# An antibody Fv against the helices of prefoldin subunit alpha

A tyrosine stood out from the helical surface of our target, prefoldin subunit alpha from Desulfurococcaceae, offering an antibody both a ring to rest against and a hydroxyl for hydrogen bonding. All structures and outcomes here were computed rather than measured, so real binding may differ.

The target sequence: MSKESGEERRVVTVEELIARATQLREYLNLLNSQIESLTLQASELQLVINTLNSLPETSSSNLMVLDRFNTVFIPININENWLNHVIVNIGGSYYIKTNRDKAVELINKRLDSVKRVLDELVKRYQIVLNEYNAIQRVLSAVYAKIMEEKKETSVDTSTAG

The starting Fv: VH: EVQLVESGGGLVKPGGSLKLSCAASGFFMDVYHMSWVRQSPEKRLEWVATIKPDGGKTYYPDSVKGRFTISRDNAKNTLYLQMSSLRSDDTAIYYCTRRENPASPADYWGQGTILTVSS VL: DIVVTQSPKFMSTSAGDRVSITCKARQDYFFFVNWYQQKPGQSPKLLIYRTSYRYTGVPDRFTGSGSGTDFTLTISSVQSEDVADYFCQQTFKGRLTFGAGTKLELK

Modelled complex:
Amino acid sequence: MSKESGEERRVVTVEELIARATQLREYLNLLNSQIESLTLQASELQLVINTLNSLPETSSSNLMVLDRFNTVFIPININENWLNHVIVNIGGSYYIKTNRDKAVELINKRLDSVKRVLDELVKRYQIVLNEYNAIQRVLSAVYAKIMEEKKETSVDTSTAG
Amino acid sequence: EVQLVESGGGLVKPGGSLKLSCAASGFFMDVYHMSWVRQSPEKRLEWVATIKPDGGKTYYPDSVKGRFTISRDNAKNTLYLQMSSLRSDDTAIYYCTRRENPASPADYWGQGTILTVSS
Amino acid sequence: DIVVTQSPKFMSTSAGDRVSITCKARQDYFFFVNWYQQKPGQSPKLLIYRTSYRYTGVPDRFTGSGSGTDFTLTISSVQSEDVADYFCQQTFKGRLTFGAGTKLELK
């Protein structure tokens, strides 16, 4: 790498480009995992909202699932008093008792926050991907030129040898 | 210029097998999620497989699970779909698609290859 | 699997009209939608992603909107080149689910 006067420009080696591309690919993999995790989070919050809006407002018999794979159900009764007795986690070990409409509002705000983080990660992903693709175009061109030169050199070496 | 070119379609009898290929050019496949999507004669689009960039995880709908296998060879920039136990309702145009990340849509589609399953 | 309901199935309109196509996802899993355009004899092309972002080269007359499980593609002034099939789609846990499609024609 050399340093130029005026507007600084870096001269990079093929090895440095390969190393950078490797770093960017690993970062893209990390971003992929983070995007996937937040997408799952958003889905769970949406499910809560949908469930709260779908539960009977009058007394009714229902089935409650004990696990997330719907393996075991137990019968339960839901009475209309639940509309005013929803317990929502608001951070850490803190909970509030509130009504259904306020609970939905709180969960929607949390969902909006998750969506904003997702948007930022997707934007970051695109920036990193653009750099990766730019480096790969350069490497592909260098490889093509090296292979052309090796083909010519191999013929010269063969005749010399 | 991004291109996806599918090949390997044809006429197959029920119960038969076929392997589709998708050659990618203009980009390096190794950082993209790749998917197969089919379109029935009635023009309905149905997703049939997704594979992560490193090939470590694959996803299928119930309609093809156990019969179709998606795979990739990043060194050859090529995506594959191995299909077995084919049925008449597998008749469709099969498209190769590219996706940038888990939240991304299919931003590029190939022209498709036609599979016909008929007795 | 996840079902996405798209309406209308068919739309006949005049050039310059404002049209809307709706996409309703199953409530359990849906919070983003993508929209694709497929002109006769062509492969689908991406129009709108993540509900409201236009893909590169998509004219301003195409807008996407929605919240919850209800999403809309709007064409503010239909042109002759907009004659196509339109599909909504969502992605969840690596799965892609498409609506049944809407065929847009000009009178």

We number each chain sequentially, with H: and L: marking the antibody's heavy and light chains and target residues left unprefixed. Our tyrosine was Y125. The heavy chain gathered around it, reaching from R25 to E36 on one helical stretch and toward Q136 on the other, while the light chain lay farther along, near T39, K115 and D119. Each variant was compared with the parent sequence, meaning the best design up to that point.

## L:F31R

With L:F31R in CDR-L1, the Fv was predicted to bind far more weakly. The phenylalanine had rested against T39, A42 and K115, whereas arginine found no stable partner, and L:Q27 also lost its packing against N50. A positive charge near K115 was plausibly unwelcome, beyond any cost of removing the ring. The parent sequence stayed.

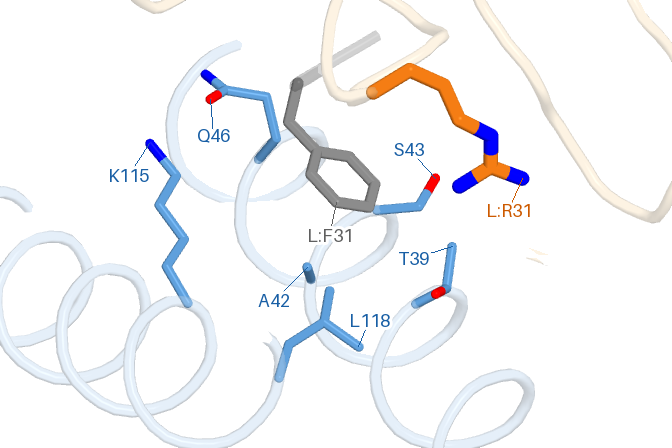
L:F31R is shown near T39, A42 and K115, with the old side chain gray, the new one orange and target residues blue. These views use one predicted model apiece and draw its polar contacts as dashes; the text follows the consensus of the predictions, so the two can differ.

## H:E100P + L:Y29R + L:V33F

The variant H:E100P + L:Y29R + L:V33F was expected to bind about as well as the parent sequence. In CDR-H3, proline kept the backbone hydrogen bond to Y125 but gave up packing against L129. In CDR-L1, L:R29 lay against L47 where tyrosine had only grazed S43, and position L:33 made no lasting contact either way. Nearby, L:F32 gained T39, while L:D28 left L47 and L:Q27 lost its backbone bond to N50. Gains and losses may have cancelled, and nothing was kept.

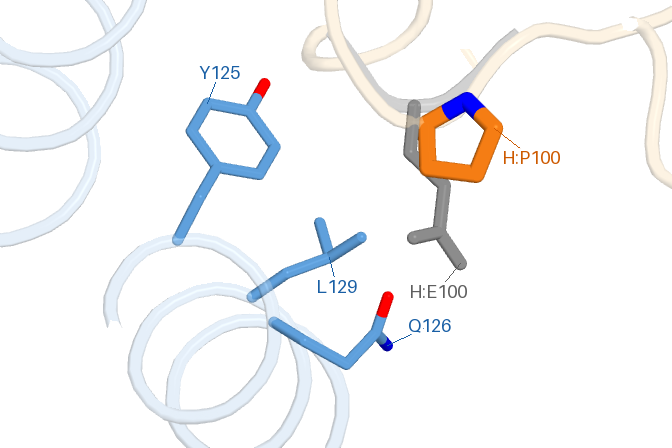
H:E100P is shown beside target Y125, Q126 and L129.

## L:R50G + L:K93R

L:R50G + L:K93R gave a poorer predicted binder and was dropped. Glycine in CDR-L2 removed a salt bridge to D119 and packing against V122, and L:F32 came away from L118. In CDR-L3, arginine touched L40 just as lysine had. The visible losses pointed toward the glycine, which might also have loosened its loop, but the mutations were not separated.

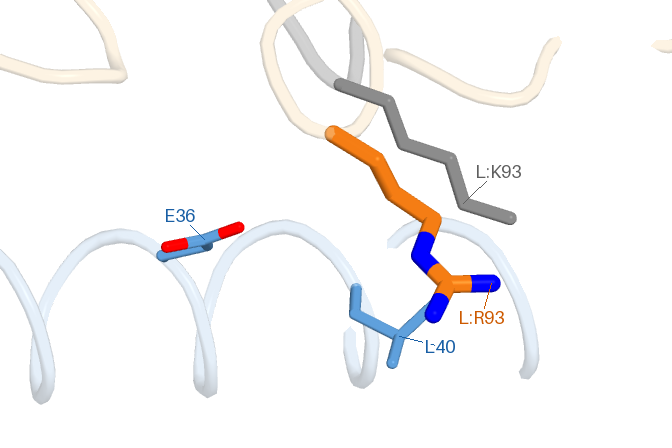
L:K93R is shown with target E36 and L40.

## H:A103L

On its own, H:A103L made an Fv that was predicted to bind more tightly. This CDR-H3 alanine had hardly reached I35, but leucine contacted both I35 and L118, spanning the two helical stretches. Although L:F32 lost its own contact with L118, the longer aliphatic side chain probably covered this hydrophobic patch better. The variant became the parent sequence.

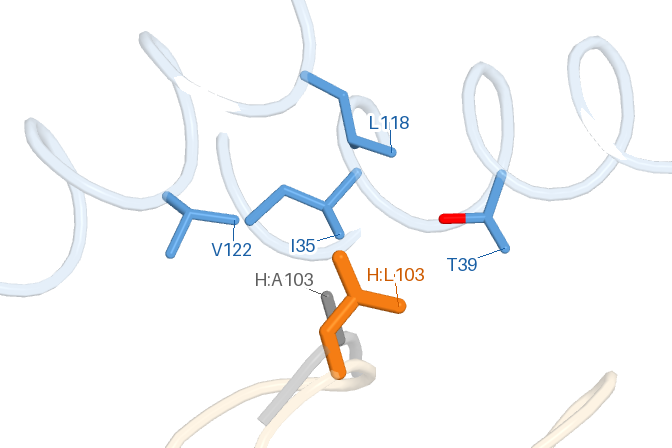
H:A103L is shown among target I35, T39, L118 and V122.

## H:F28P + H:K52R + H:E100Q

The combination H:F28P + H:K52R + H:E100Q was expected to be a stronger binder, and all three mutations were carried forward. In CDR-H1, proline nestled against Y132, N133 and Q136, where phenylalanine had reached only Q136. Arginine in CDR-H2 preserved the salt bridge to E36, and glutamine retained the backbone bond to Y125 and the packing against L129. The broader proline contact offered one explanation, though no single mutation could be credited.

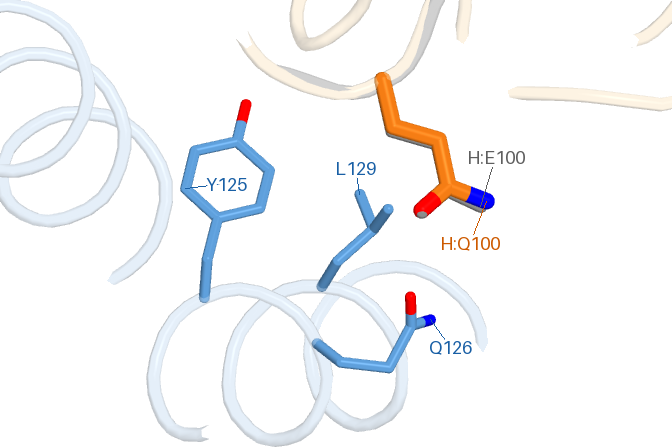
H:E100Q is shown next to target Y125, Q126 and L129.

## H:Y32Q

A poorer predicted binder came from H:Y32Q, so the tyrosine stayed. This CDR-H1 residue had leaned on L129 while hydrogen bonding to N133, and glutamine merely brushed L129. Its neighbour H:V31 gained a backbone bond to Y125 but lost L129 as well. Glutamine can form hydrogen bonds, yet it apparently lacked the reach and flat surface that suited this spot.

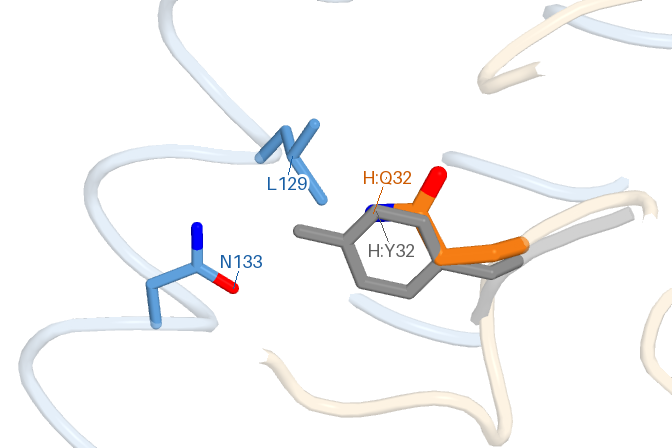
H:Y32Q is shown facing target L129 and N133.

## L:F92Y

Predicted binding was essentially unchanged by L:F92Y. In this parent sequence the CDR-L3 phenylalanine only skimmed S43, and tyrosine settled more fully against it. Closer contact with a small polar residue, without a new hydrogen bond, seemed to add little. The mutation was not retained.

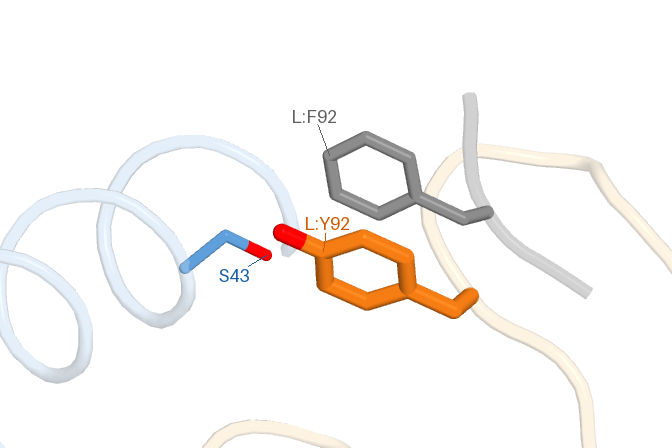
L:F92Y is shown beside target S43.

## H:R52E + H:N101K

With H:R52E + H:N101K, the Fv was expected to be a much weaker binder, and the pair was discarded. H:R52 had formed a salt bridge with E36, and H:N101 had sat against I35 and Y125. The variant could not be placed reliably on the target, so we had no new contacts to read. Glutamate may have repelled E36, and lysine may have brought a charge into a largely nonpolar space.

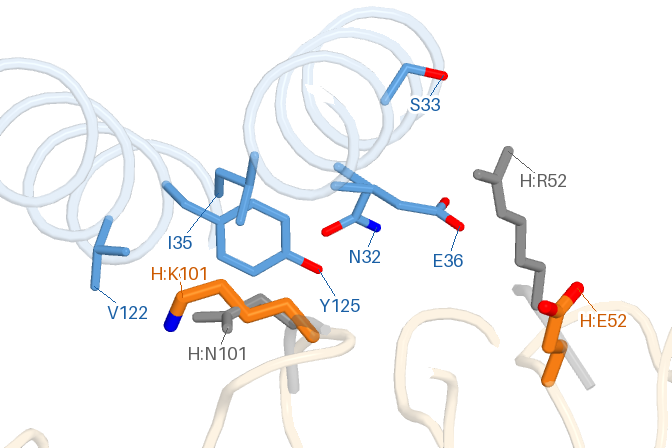
H:R52E + H:N101K is shown with target residues including I35, E36 and Y125.

## H:P28S + H:H33R + L:D28S

H:P28S + H:H33R + L:D28S was predicted to bind more weakly. Serine at H:28 held on to Q136 but let go of Y132 and N133. Arginine at H:33 exchanged packing against N32 for a hydrogen bond, while serine at L:28 reduced a firm contact with Q46 to glancing ones with Q46 and N50. The lost packing may have outweighed the new bond, and the parent sequence stood.

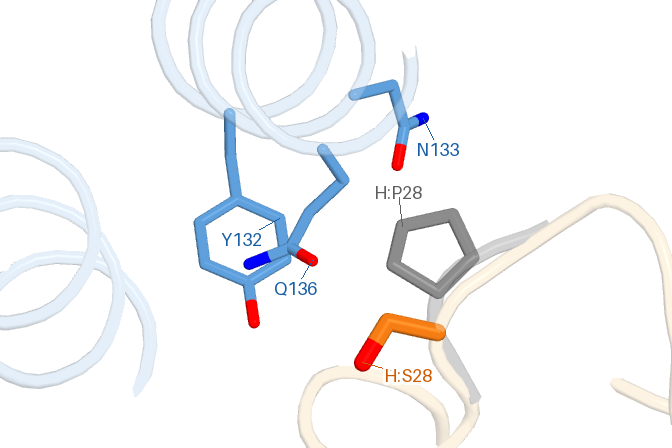
H:P28S is shown against target Y132, N133 and Q136.

## L:D28E + L:Y29H

The CDR-L1 pair L:D28E + L:Y29H yielded a comparable predicted binder and was not adopted. Glutamate met Q46 as aspartate had. With histidine, the backbone bond from L:29 to S43 disappeared, leaving a faint contact with Q46. This polar edge of the site appeared to tolerate some rearrangement.

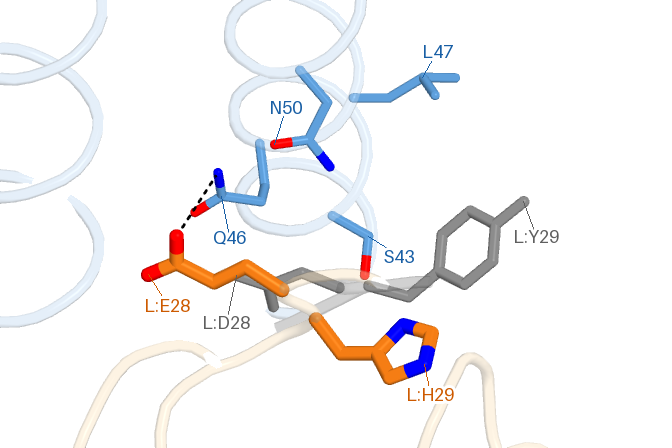
L:D28E + L:Y29H is shown near target S43, Q46, L47 and N50.

## H:N101H + L:F31Q

H:N101H + L:F31Q produced a better predicted binder, which became the parent sequence. Histidine lay against V122 and Y125, where asparagine had met I35 and Y125. L:F31 had by now lost its stable contacts, and glutamine made none either. Elsewhere, L:F32 gained V122 and L:F92 gained T39, while L:K93 left L40. A compact ring may have suited Y125, and a neutral polar residue may have suited the disengaged L:31, but their contributions were not isolated.

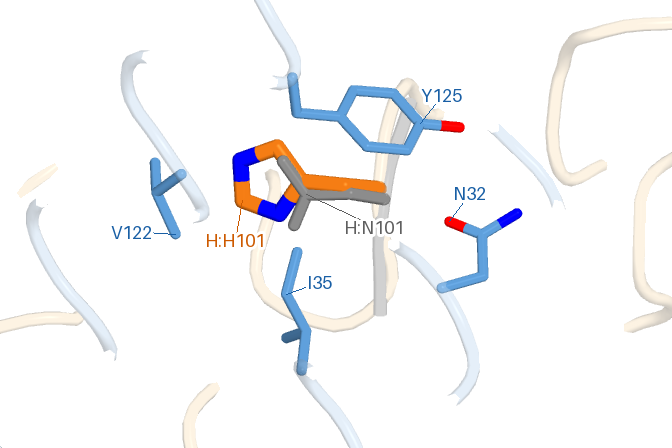
H:N101H is shown among target N32, I35, V122 and Y125.

## H:Y32K

The H:Y32K variant was expected to be a weaker binder and was set aside. Lysine scarcely reached L129, and the hydrogen bond to N133 vanished. As with glutamine earlier, a flexible side chain seemed unable to replace a ring that covered the leucine while holding a hydroxyl toward the asparagine.

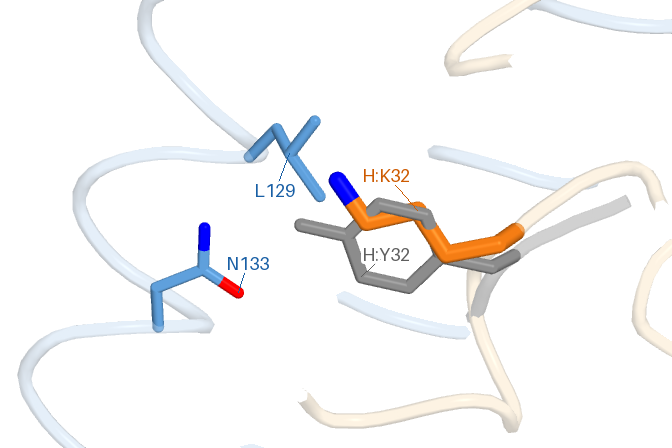
H:Y32K is shown with target L129 and N133.

## H:Y59I

After H:Y59I in CDR-H2, the Fv was predicted to bind about as tightly as before. Tyrosine had both touched and hydrogen bonded to E36, whereas isoleucine made no persistent contact, and H:R52 lost its bond to S33. Those losses did not explain the unchanged outcome, though the salt bridge from H:R52 may have been enough for E36. The parent sequence kept its tyrosine.

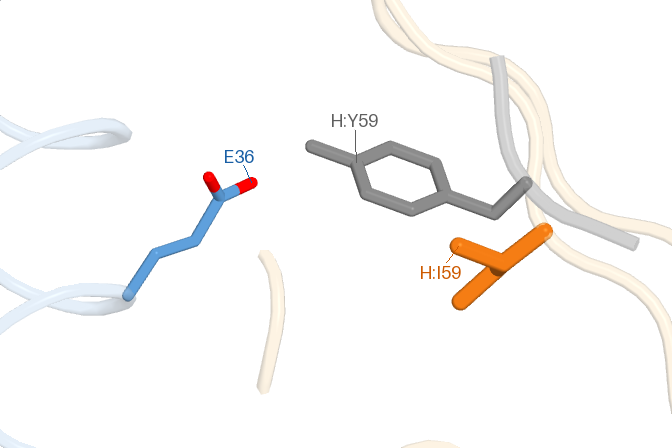
H:Y59I is shown beside target E36.

## L:R50N

L:R50N was neither a better nor a poorer predicted binder, and it was not carried forward. Asparagine gave up the salt bridge to D119 and put nothing in its place. Exposed salt bridges often contribute little, because water competes for both partners. Looking back, losing this bridge was probably not enough to explain the result of L:R50G + L:K93R.

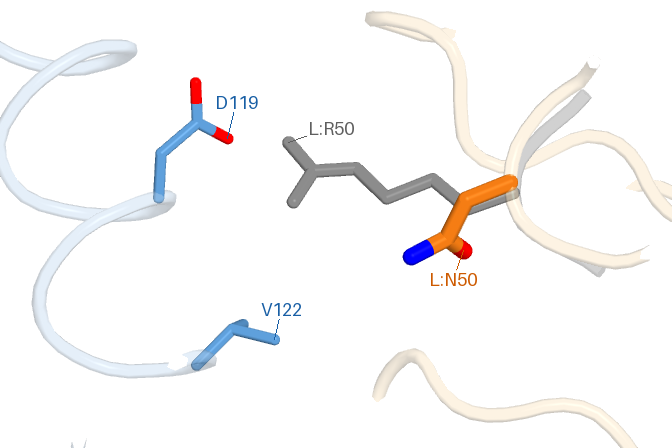
L:R50N is shown near target D119 and V122.

## H:V31Y + H:P102N

A far poorer predicted binder resulted from H:V31Y + H:P102N, and neither mutation was kept. Valine had fitted among R25, L28, L129 and Y132. Tyrosine kept the latter pair and bonded to N133, but abandoned R25 and L28. In CDR-H3, proline had pressed against N32, I35 and E36, while asparagine only grazed N32 and E36.

The changes spread: H:P28 left N133, and the hydrogen bonds from H:D30 to Y132 and H:R52 to S33 disappeared, although L:D28 gained a backbone bond to Q46. Either mutation, or both, could have disturbed a close fit that relied on compact nonpolar side chains.

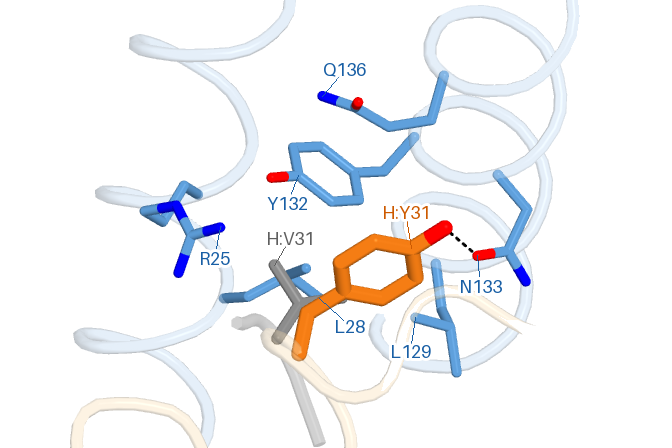
H:V31Y is shown with target residues including R25, L28, L129, Y132 and N133.

## H:P28N + H:Y32G + L:F30M

The variant H:P28N + H:Y32G + L:F30M was predicted to bind more weakly, leaving the parent sequence in place. Asparagine kept Y132 and Q136 and hydrogen bonded to N133, but glycine lost the tyrosine's hold on L129 and N133. Methionine in CDR-L1 kept K115 and traded A42 for L118. H:H33 gained bonds to N32 and Y125, yet H:D30 lost its links to R25 and Y132, and H:V31 left R25. The outcome fitted the earlier replacements of H:Y32, without singling out the glycine.

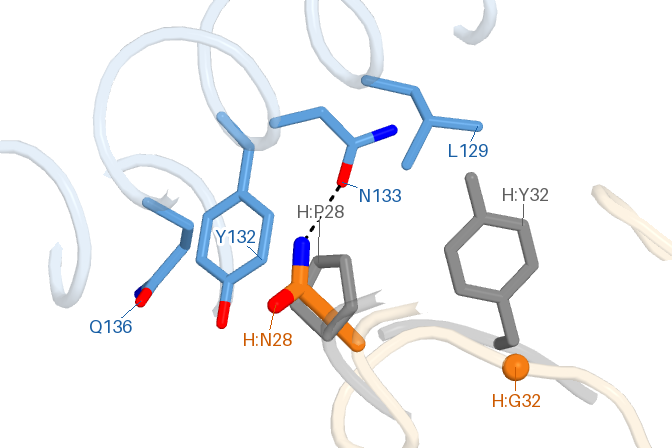
H:P28N + H:Y32G is shown alongside target L129, Y132, N133 and Q136.

## The final design and what the target favored

The best design carried H:F28P + H:K52R + H:E100Q + H:N101H + H:A103L + L:F31Q, and it was expected to be a much stronger binder than the starting Fv.

Its sequence: VH: EVQLVESGGGLVKPGGSLKLSCAASGFPMDVYHMSWVRQSPEKRLEWVATIRPDGGKTYYPDSVKGRFTISRDNAKNTLYLQMSSLRSDDTAIYYCTRRQHPLSPADYWGQGTILTVSS VL: DIVVTQSPKFMSTSAGDRVSITCKARQDYFQFVNWYQQKPGQSPKLLIYRTSYRYTGVPDRFTGSGSGTDFTLTISSVQSEDVADYFCQQTFKGRLTFGAGTKLELK

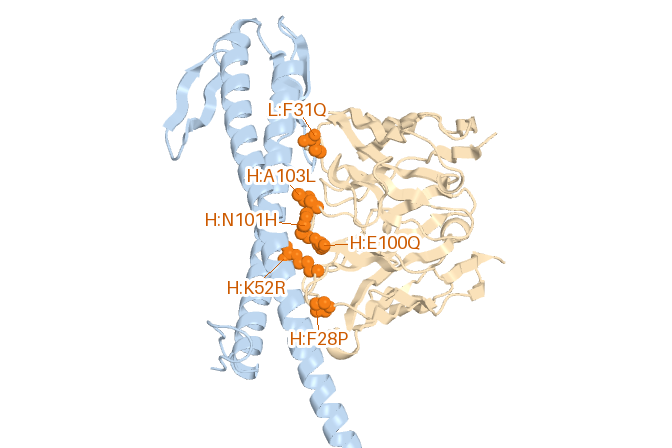
The final complex is shown with the target pale blue, the binder pale orange and the side chains that differ from the start as orange spheres.

So what did this target want? The predictions favored a heavy chain fitted closely across both helical stretches around Y125. In CDR-H3, the clearest case was leucine at H:103, long enough to reach I35 and L118. Beside it sat a proline at H:102, a histidine at H:101 against V122 and Y125, and a backbone bond from H:100 to Y125 that survived each side chain tried there.

In CDR-H1, they favored tyrosine at H:32, serving both L129 and N133. Compact nonpolar residues at H:28 and H:31, and a positive charge at H:52 facing E36, were also preferred, although that evidence came from combined mutations. H:D30 paired with R25 but was never varied. The contacts of H:Y59 and L:R50 appeared individually dispensable, and L:92 accepted either phenylalanine or tyrosine.

The predictions argued against arginine at L:31 near K115 and against flexible or tiny replacements for H:Y32. More tentatively, they disfavored an acid facing E36, lysine at H:101, a bulky ring at H:31 and a polar residue at H:102. Across this site, they tended to favor snug packing, and new hydrogen bonds did not make up for losing it.